Engineer: A phenylalanine flanked by a glycine and a proline marks our site on Trm112, the multifunctional methyltransferase subunit of Neurospora crassa.

The target is: MKVMTLNFLTCAVKNCKSSNDSFPLHPKEAELAKDDIEINPQLLINVLPRIDWAALRTTSTELGFPTLPEQPPSPEDLQSDEALLKELHELLMETQMMEGKLVCGHCGHEYAVKNGVANFLLPSHLV

The starting antibody Fv is: VH: EVQLVQSGAEVKKPGSSVKVSCKASGYRRFVLLLHWVRQAPGQGLEWIGEINILSGDTKYNQKFKDRATLTVDKSTSTAYMELSSLRSEDTAVYYCARPRFAGPDNAFGVWGQGTLVTVSS VL: DIQMTQSPSSVSASVGDRVTITCKASQSISDDLAWYQQKPGKSPKLLIYKASNLASGVPSRFSDSGSGTDFTLTISSLQPEDFATYFCQQYYSAPLTFGGGTKVEIK

The predicted pose of the binder on its target:
Amino acid sequence: MKVMTLNFLTCAVKNCKSSNDSFPLHPKEAELAKDDIEINPQLLINVLPRIDWAALRTTSTELGFPTLPEQPPSPEDLQSDEALLKELHELLMETQMMEGKLVCGHCGHEYAVKNGVANFLLPSHLV
Amino acid sequence: EVQLVQSGAEVKKPGSSVKVSCKASGYRRFVLLLHWVRQAPGQGLEWIGEINILSGDTKYNQKFKDRATLTVDKSTSTAYMELSSLRSEDTAVYYCARPRFAGPDNAFGVWGQGTLVTVSS
Amino acid sequence: DIQMTQSPSSVSASVGDRVTITCKASQSISDDLAWYQQKPGKSPKLLIYKASNLASGVPSRFSDSGSGTDFTLTISSLQPEDFATYFCQQYYSAPLTFGGGTKVEIK
């Protein structure tokens, strides 16, 4: 599962759907893998405004990455700073969570991640 | 299965330097921190420092800060620990170790086989 | 620096015995404590992390109790493969520090 995907996942438990603490899910006990993916600057420029930056800062720090700046970079920053572009590409596109669990900050429910696949199946009483 | 493979044993003279390498065999699975620890003969374990293998950022035990240098070569995916101004009390087995998990949890789940460094005149 | 004081330094025991090893931190480390087993000529092996969690493949006869400053590793029924040296380690703050070790020997 790509690190970027964490930015779009919310707790599936029925009672969490209205809570702000149901997002982001928090990675615990994670092991990572890197995939070599051709850098696409325009894709990153287009995707970055749709990223919840505060959530990305939280989850990337929990995974052991250096803490991201408080403010997201501008499209101009991505175009003029090759090192920044490469770092974000490595984080968002090339880094995968292969093992571990995703934990809801509201209810504490744990979603297993095995071989890069997150399991969101719930018992019927929680849906 | 992730394994950490270290360079072979070395014999050094006082005042010289040693550079020990550490390489992971499971390239698809990693965590960002790699630690270095040593164990003198018949003694306990001593933490030297850590390196973030992505950023190259380091943190050192103050005892070693002036003599130890941790680096990573991203092109070969190999980490190095260099210890300078060697003394006889630096004779030890040197280990690389990584945490079980990504993030700040530093319990060491994977250890290299160790590299014996002997410092003698 | 956080000092880790481990006792006893050695234990002489028989197969089937209950063995306890204590580890005391010079200040609170919360539950950021690990235990390692080391056999002669081998690398340390993680037994317990976060003061209470068994590492994968570690037998249930190993357990830990405690938090804050005082921790105890228990081997409920000693087996032949458990004769080794055991180390505690704090990972609450740098520098990361280890206990002096406890050698468990055959009686």

Analyst: Every structure and outcome here is computed, and none is measured in an assay. Antibody residues carry H: or L: for the heavy or light chain, target residues have no prefix, and numbering is sequential along each chain. That phenylalanine is Phe65, and the site spans its loop and a strand running from Glu31 to Lys34. Each design is compared with the template, the best design so far.

Engineer: H:Phe30, in CDR-H1, rests against Leu32, Ala33 and Lys34 and shares a backbone hydrogen bond with Leu32. What does H:F30I do?

Analyst: It is predicted to boost binding slightly and becomes the template. Isoleucine keeps those contacts, so the ring seems dispensable. Nearby, H:Arg28 gains a backbone bond with Lys34, while H:Arg29 trades its Glu99 salt bridge for contact with Met98.

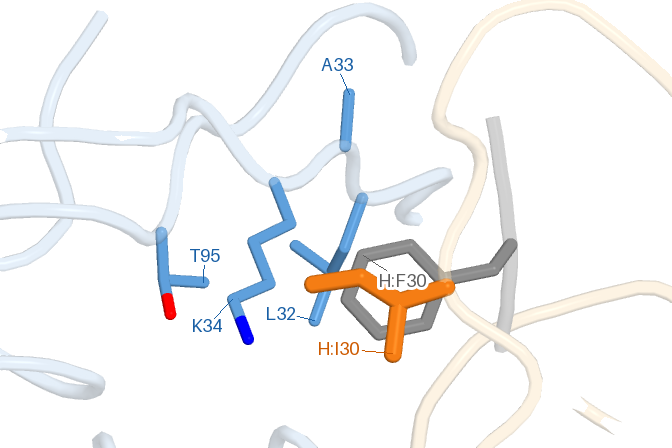
H:F30I is shown with the old side chain gray, the new one orange, and target residues Leu32, Ala33, Lys34 and Thr95 blue. Throughout, dashed lines are the polar contacts of just the one model drawn; the text goes by what most predictions agree on, which may be fewer bonds.

Engineer: In CDR-H3, H:Gly103 bonds backbone to backbone with Leu63, and H:Pro104 grazes Thr61, Glu62 and Gly64. What about H:G103V + H:P104Y?

Analyst: The pair underperforms badly in silico, with no reliable placement on the target. The loop may depend on glycine's flexibility or proline's fixed bend, but their effects cannot be separated.

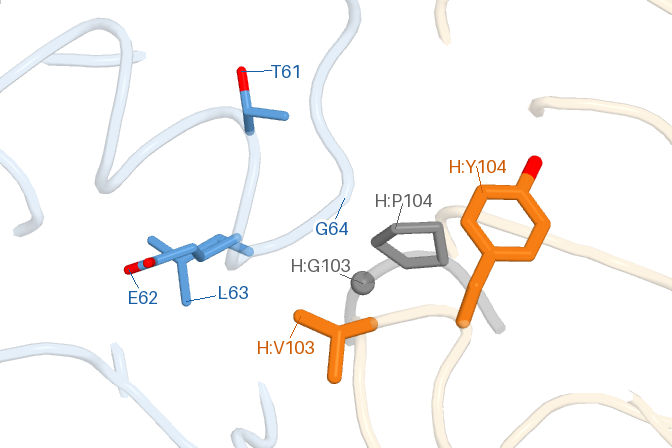
H:G103V + H:P104Y appears beside Thr61, Glu62, Leu63 and Gly64.

Engineer: And H:L54K + H:R100K? H:Leu54 in CDR-H2 leans on Phe65, while H:Arg100 in CDR-H3 hardly reaches Glu31.

Analyst: This design outperforms the template in silico, and both substitutions carry forward. H:Lys54 lies against Pro66 and forms a salt bridge with Glu90, while H:Lys100 still only brushes Glu31. The new charge pair is a plausible cause, though neither change is isolated.

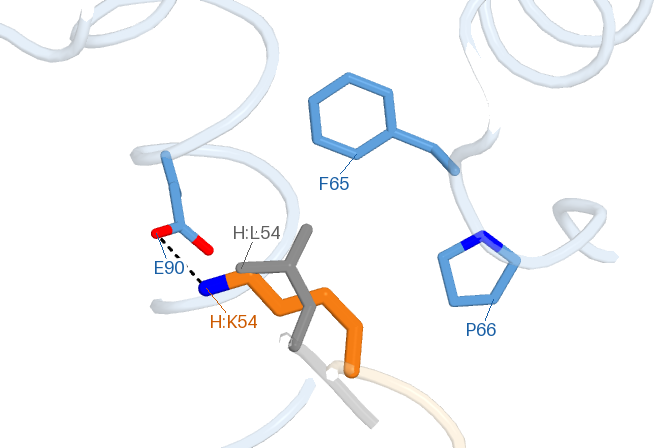
H:L54K is drawn with Phe65, Pro66 and Glu90.

Engineer: H:Ala102 in CDR-H3 nestles among Ala30, Leu32 and Leu63, its backbone bonded to that of Ala30. How does H:A102R fare?

Analyst: It is predicted to diminish binding sharply. No dependable complex emerges, probably because a long, charged side chain cannot fit the nonpolar niche that holds alanine's methyl group.

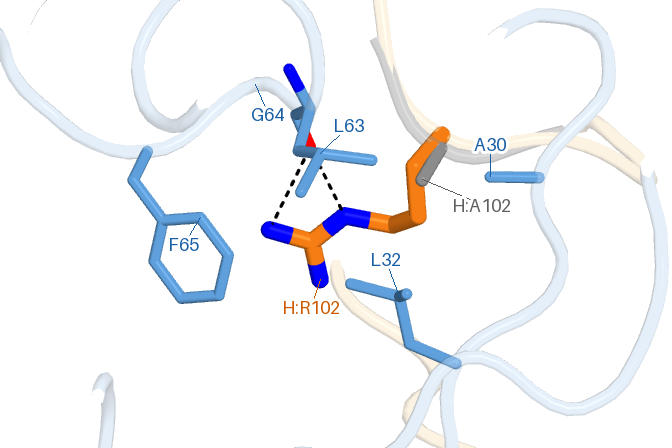
H:A102R is shown with Ala30, Leu32, Leu63, Gly64 and Phe65.

Engineer: What of H:L32Q, in CDR-H1, where the leucine covers Gly64 and Phe65?

Analyst: Predicted binding is about the same, so the template stays. Glutamine replaces the packing with a hydrogen bond to the Gly64 backbone, while H:Asn52 loses its own bond there. CDR-H1 gains contacts with Ala33 and Met98 as CDR-H2 lets go of Pro66, so gains and losses may cancel.

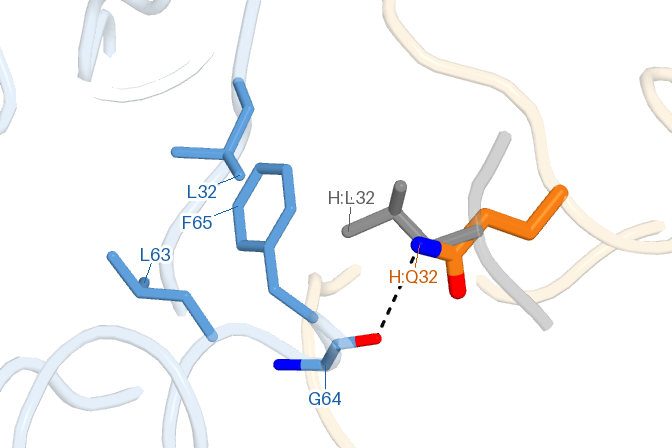
H:L32Q appears with the target's Leu32, Leu63, Gly64 and Phe65.

Engineer: Consider H:L33Y + H:N52H + L:A94L. H:Asn52 bonds to the Gly64 backbone, while H:Leu33 in CDR-H1 and L:Ala94 in CDR-L3 have no consistent partner on the target.

Analyst: Together they are predicted to boost binding, and all three enter the template. H:Tyr33 reaches Gly64, and H:His52 keeps the hydrogen bond while adding contact with Pro66. L:Leu94 still makes no lasting contact. The two rings may cover the target loop more fully, but the credit belongs to the group.

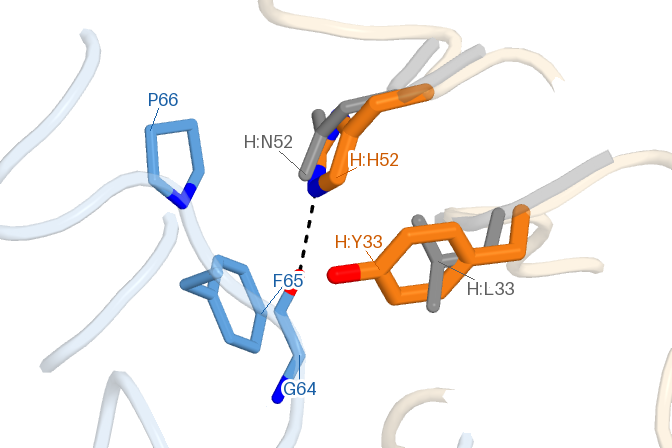
H:L33Y + H:N52H is drawn beside Gly64, Phe65 and Pro66.

Engineer: H:Lys54 now touches Phe65 and Pro66 and pairs with Glu90. What happens with H:K54F?

Analyst: It ties with the template in silico, and lysine stays. The ring lies against all three residues and H:Lys74 takes over the Glu90 salt bridge, which may offset losses that include the bond between H:Gly103 and Leu63.

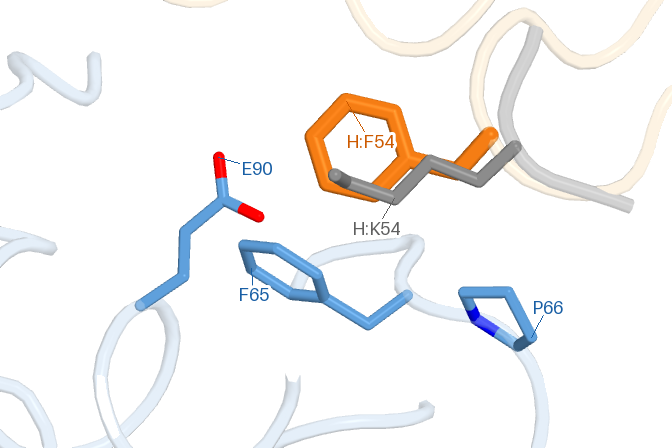
H:K54F is shown with Phe65, Pro66 and Glu90.

Engineer: And H:L32V + H:A102M? The leucine sits on Gly64 and Phe65, the alanine on Ala30, Leu32 and Leu63.

Analyst: That combination is predicted to diminish binding greatly. Methionine keeps alanine's contacts, but valine falls short of Phe65, H:Tyr33 leaves Gly64, and H:Gly103 loses its bond with Leu63. Crowding by methionine, valine's shorter reach, or both could be responsible.

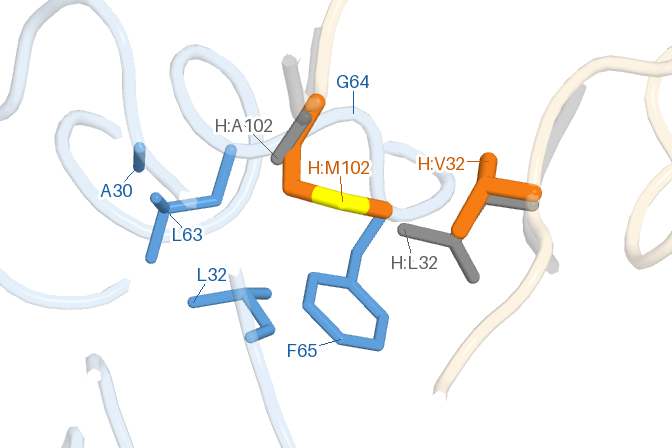
H:L32V + H:A102M appears with Ala30, Leu32, Leu63, Gly64 and Phe65.

Engineer: What about H:A102W alone, at that same alanine beside Ala30, Leu32 and Leu63?

Analyst: In silico it underperforms by a wide margin, and its position on the target is uncertain. Tryptophan is uncharged yet fares like arginine, which points to size as the problem.

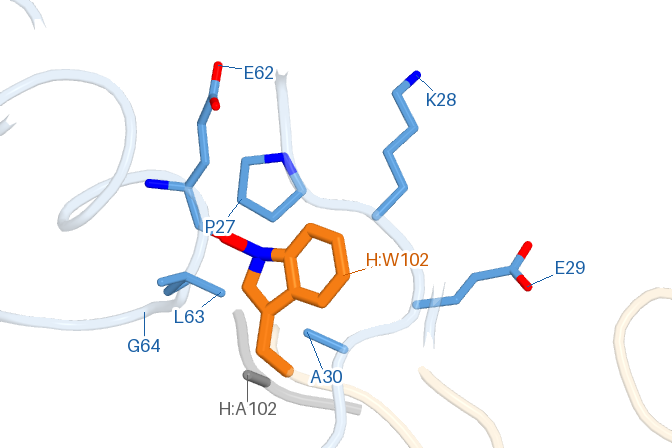
H:A102W is drawn with Pro27 through Ala30 and Glu62 through Gly64.

Engineer: In this template H:Ile30 contacts just Leu32, and H:His52 bonds to Gly64 and touches Pro66. How does H:I30W + H:H52Y compare?

Analyst: It underperforms in silico. Tryptophan makes a backbone bond with Leu32 and spreads over the strand, Phe65, Glu90 and Thr95. However, H:Tyr52 lacks the Gly64 bond, which passes to H:Tyr33, while H:Arg28 loses its backbone bond with Lys34 and H:Lys54 leaves Phe65 and Pro66. The larger rings may gain contact at their neighbors' expense.

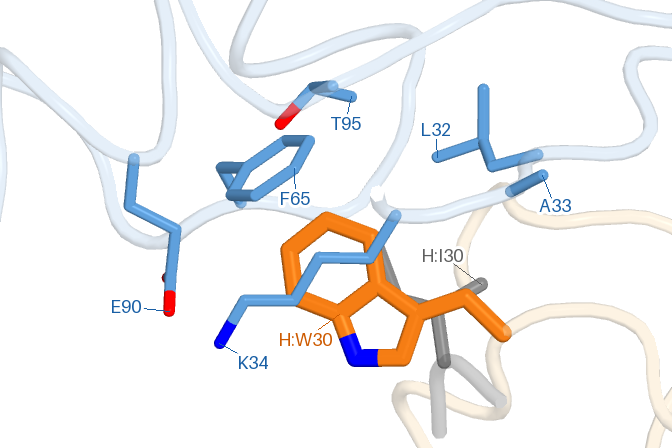
H:I30W is shown with Leu32, Ala33, Lys34, Phe65, Glu90 and Thr95.

Engineer: And H:I30V, shortening the isoleucine that touches Leu32?

Analyst: Predicted binding holds level, and isoleucine stays. Valine meets Leu32, Ala33 and Lys34 and makes the backbone bond with Leu32, so a small branched side chain appears sufficient.

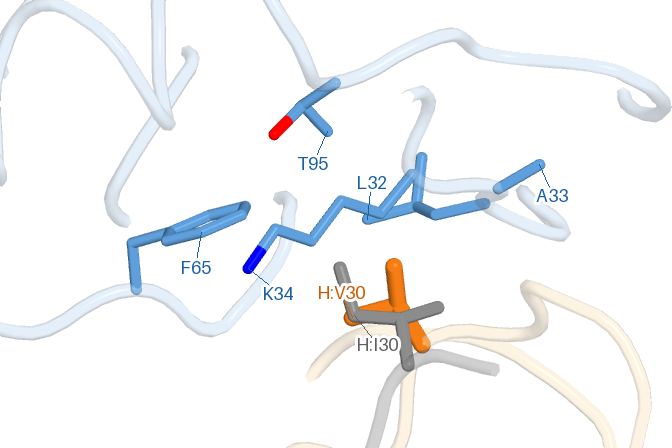
H:I30V appears beside Leu32, Ala33, Lys34, Phe65 and Thr95.

Engineer: Next door, H:Arg29 only skims Lys34. What does H:R29L do?

Analyst: It narrowly outperforms the template in silico and is kept. Leucine also only skims Lys34, but H:Arg28 adds a hydrogen bond to that residue's backbone, while H:Tyr33 slips off Gly64. Removing a positive charge near the lysine may help.

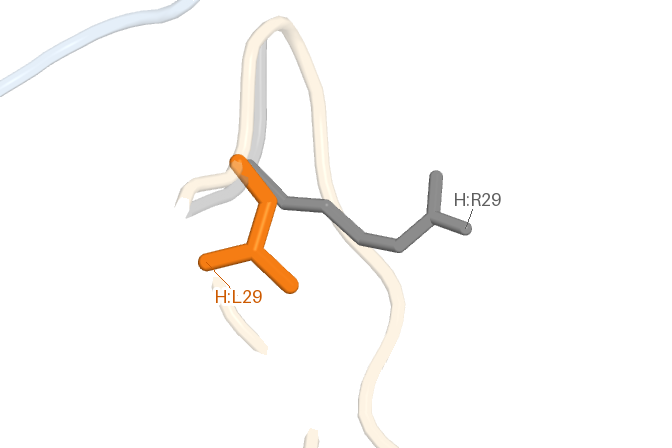
H:R29L is shown with no target residue near enough to draw.

Engineer: Take H:S55I + H:K100H + H:A102V. H:Ser55 in CDR-H2 touches Pro66, H:Lys100 now has a salt bridge with Glu31, and H:Ala102 sits against Ala30 and Leu32.

Analyst: The trio is predicted to diminish binding steeply. Isoleucine keeps the Pro66 contact, histidine replaces the salt bridge with a hydrogen bond, and valine adds Leu63. H:Arg28 loses some of its hold on Lys34. The lost charge pair and a branched residue in alanine's niche are both suspects.

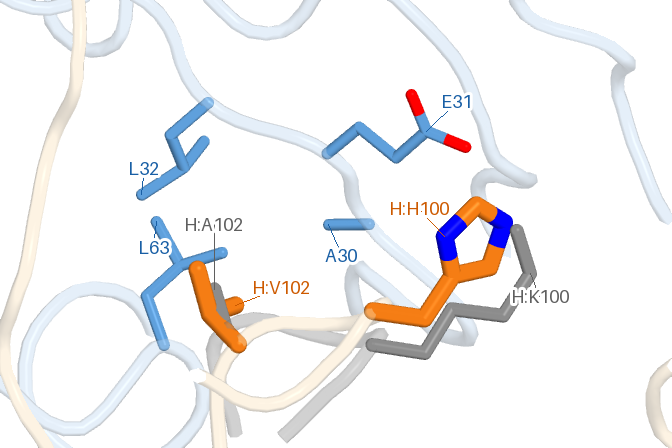
H:K100H + H:A102V is drawn with Ala30, Glu31, Leu32 and Leu63.

Engineer: What about H:L29E, where the leucine has only glancing contact with Lys34?

Analyst: It makes little difference in silico, so leucine remains. Glutamate is just as peripheral. H:Tyr33 regains Gly64, H:Arg28 loses its added bond, and H:Ile30 loses a contact with Thr95. Since leucine and glutamate fare alike, the absence of arginine may matter more than its replacement.

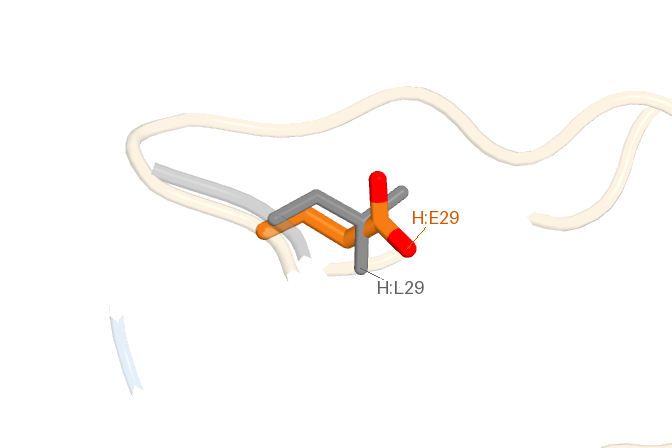
H:L29E appears with no target residue within drawing range.

Engineer: How does H:K100H fare alone, at the lysine paired with Glu31?

Analyst: It underperforms the template in silico. Histidine, mostly neutral and shorter, finds no stable contact, which suggests the salt bridge matters. The drop is smaller than with H:S55I and H:A102V included, so one or both probably add a cost.

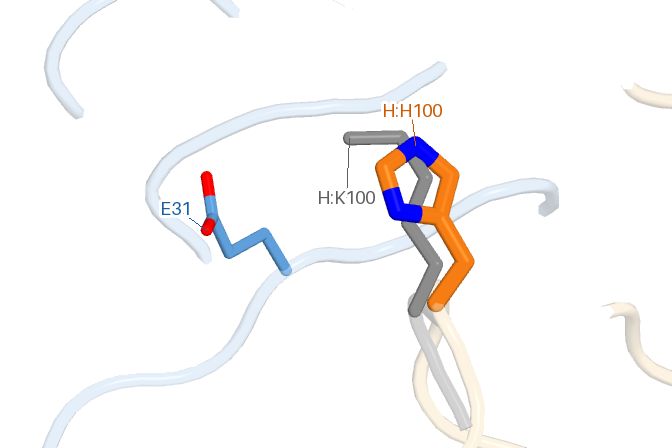
H:K100H is shown with Glu31.

Engineer: And H:I30M + H:H52R? H:Ile30 now lies along Leu32, Ala33, Lys34 and Thr95, and H:His52 still engages Gly64 and Pro66.

Analyst: These are predicted to diminish binding heavily. Methionine keeps its partners and adds Phe65, while arginine bonds to the Gly64 and Phe65 backbones but gives up Pro66. H:Arg28 loosens from Lys34, and H:Lys54 from Phe65. These mixed changes do not readily explain so large a drop.

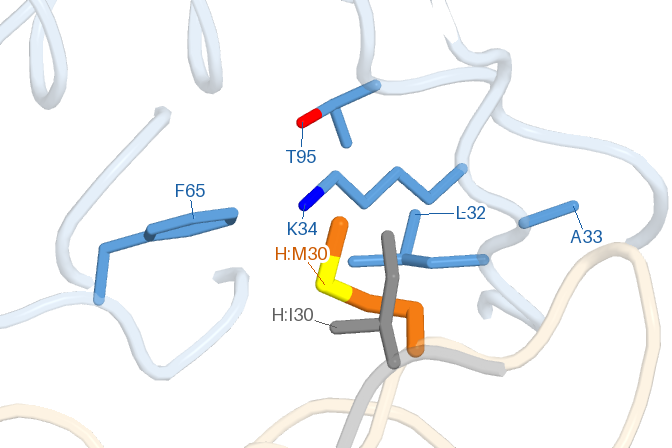
H:I30M is drawn with Leu32, Ala33, Lys34, Phe65 and Thr95.

Engineer: What of H:L32Q + H:A102I + H:P104K? The leucine covers Gly64 and Phe65, the alanine meets Ala30 and Leu32, and the proline grazes Glu62.

Analyst: This design underperforms severely in silico. Glutamine touches Gly64 and bonds to the Leu63 backbone, isoleucine adds Leu63, and lysine finds no steady partner. Packing on Lys34, Thr95 and Phe65 thins elsewhere. H:L32Q alone is neutral in an earlier template, so suspicion falls on the bulkier H:Ile102 or the lost proline.

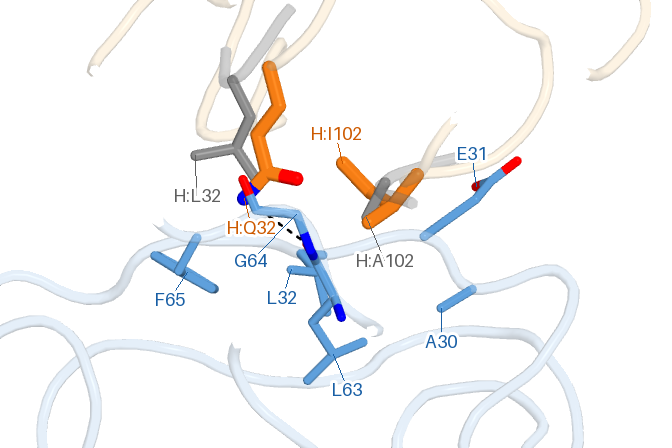
H:L32Q + H:A102I appears with Ala30, Glu31, Leu32, Leu63, Gly64 and Phe65.

Engineer: Which design is best overall?

Analyst: The one carrying H:R29L + H:F30I + H:L33Y + H:N52H + H:L54K + H:R100K + L:A94L. It far outperforms the start in silico, and its interface is modelled with confidence.

Its sequence is: VH: EVQLVQSGAEVKKPGSSVKVSCKASGYRLIVLYLHWVRQAPGQGLEWIGEIHIKSGDTKYNQKFKDRATLTVDKSTSTAYMELSSLRSEDTAVYYCARPKFAGPDNAFGVWGQGTLVTVSS VL: DIQMTQSPSSVSASVGDRVTITCKASQSISDDLAWYQQKPGKSPKLLIYKASNLASGVPSRFSDSGSGTDFTLTISSLQPEDFATYFCQQYYSLPLTFGGGTKVEIK

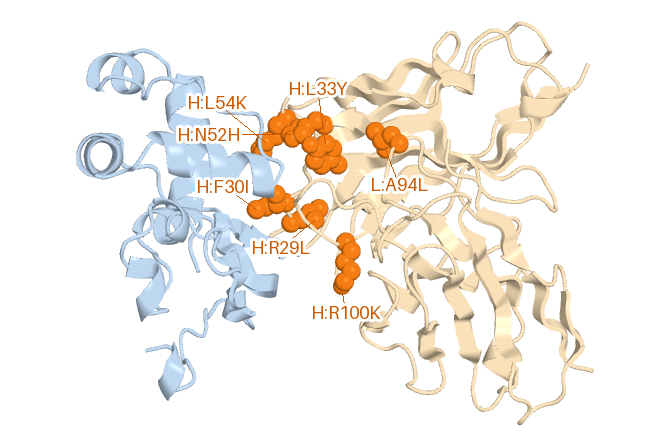
The whole complex shows the target in pale blue, the binder in pale orange, and side chains that differ from the start as orange spheres.

Engineer: So what does this target want from a binder?

Analyst: The predictions favor heavy-chain loops that hydrogen-bond to the target's backbone, with H:Arg28 at Lys34, H:Ala102 at Ala30 and H:His52 at Gly64. Around those bonds they favor compact nonpolar packing, with H:Ile30 or H:Val30 along the strand. H:Leu32 covers Gly64 and Phe65, though glutamine is tolerated, while H:Ser55 meets Pro66 and H:Phe101 meets Glu29. Positive side chains answer the acidic ones: H:Arg28 pairs with Asp35, H:Lys100 with Glu31, and H:Lys54 with Glu90, where phenylalanine does about as well.

The predictions disfavor histidine in place of H:Lys100 and, mildly, arginine in place of H:Leu29. Enlarging H:Ile30 and H:His52 together fares poorly, as does replacing H:Gly103 and H:Pro104 together. Above all, they favor keeping H:Ala102 small, since every design with a larger residue there, alone or in combination, is predicted to diminish binding greatly.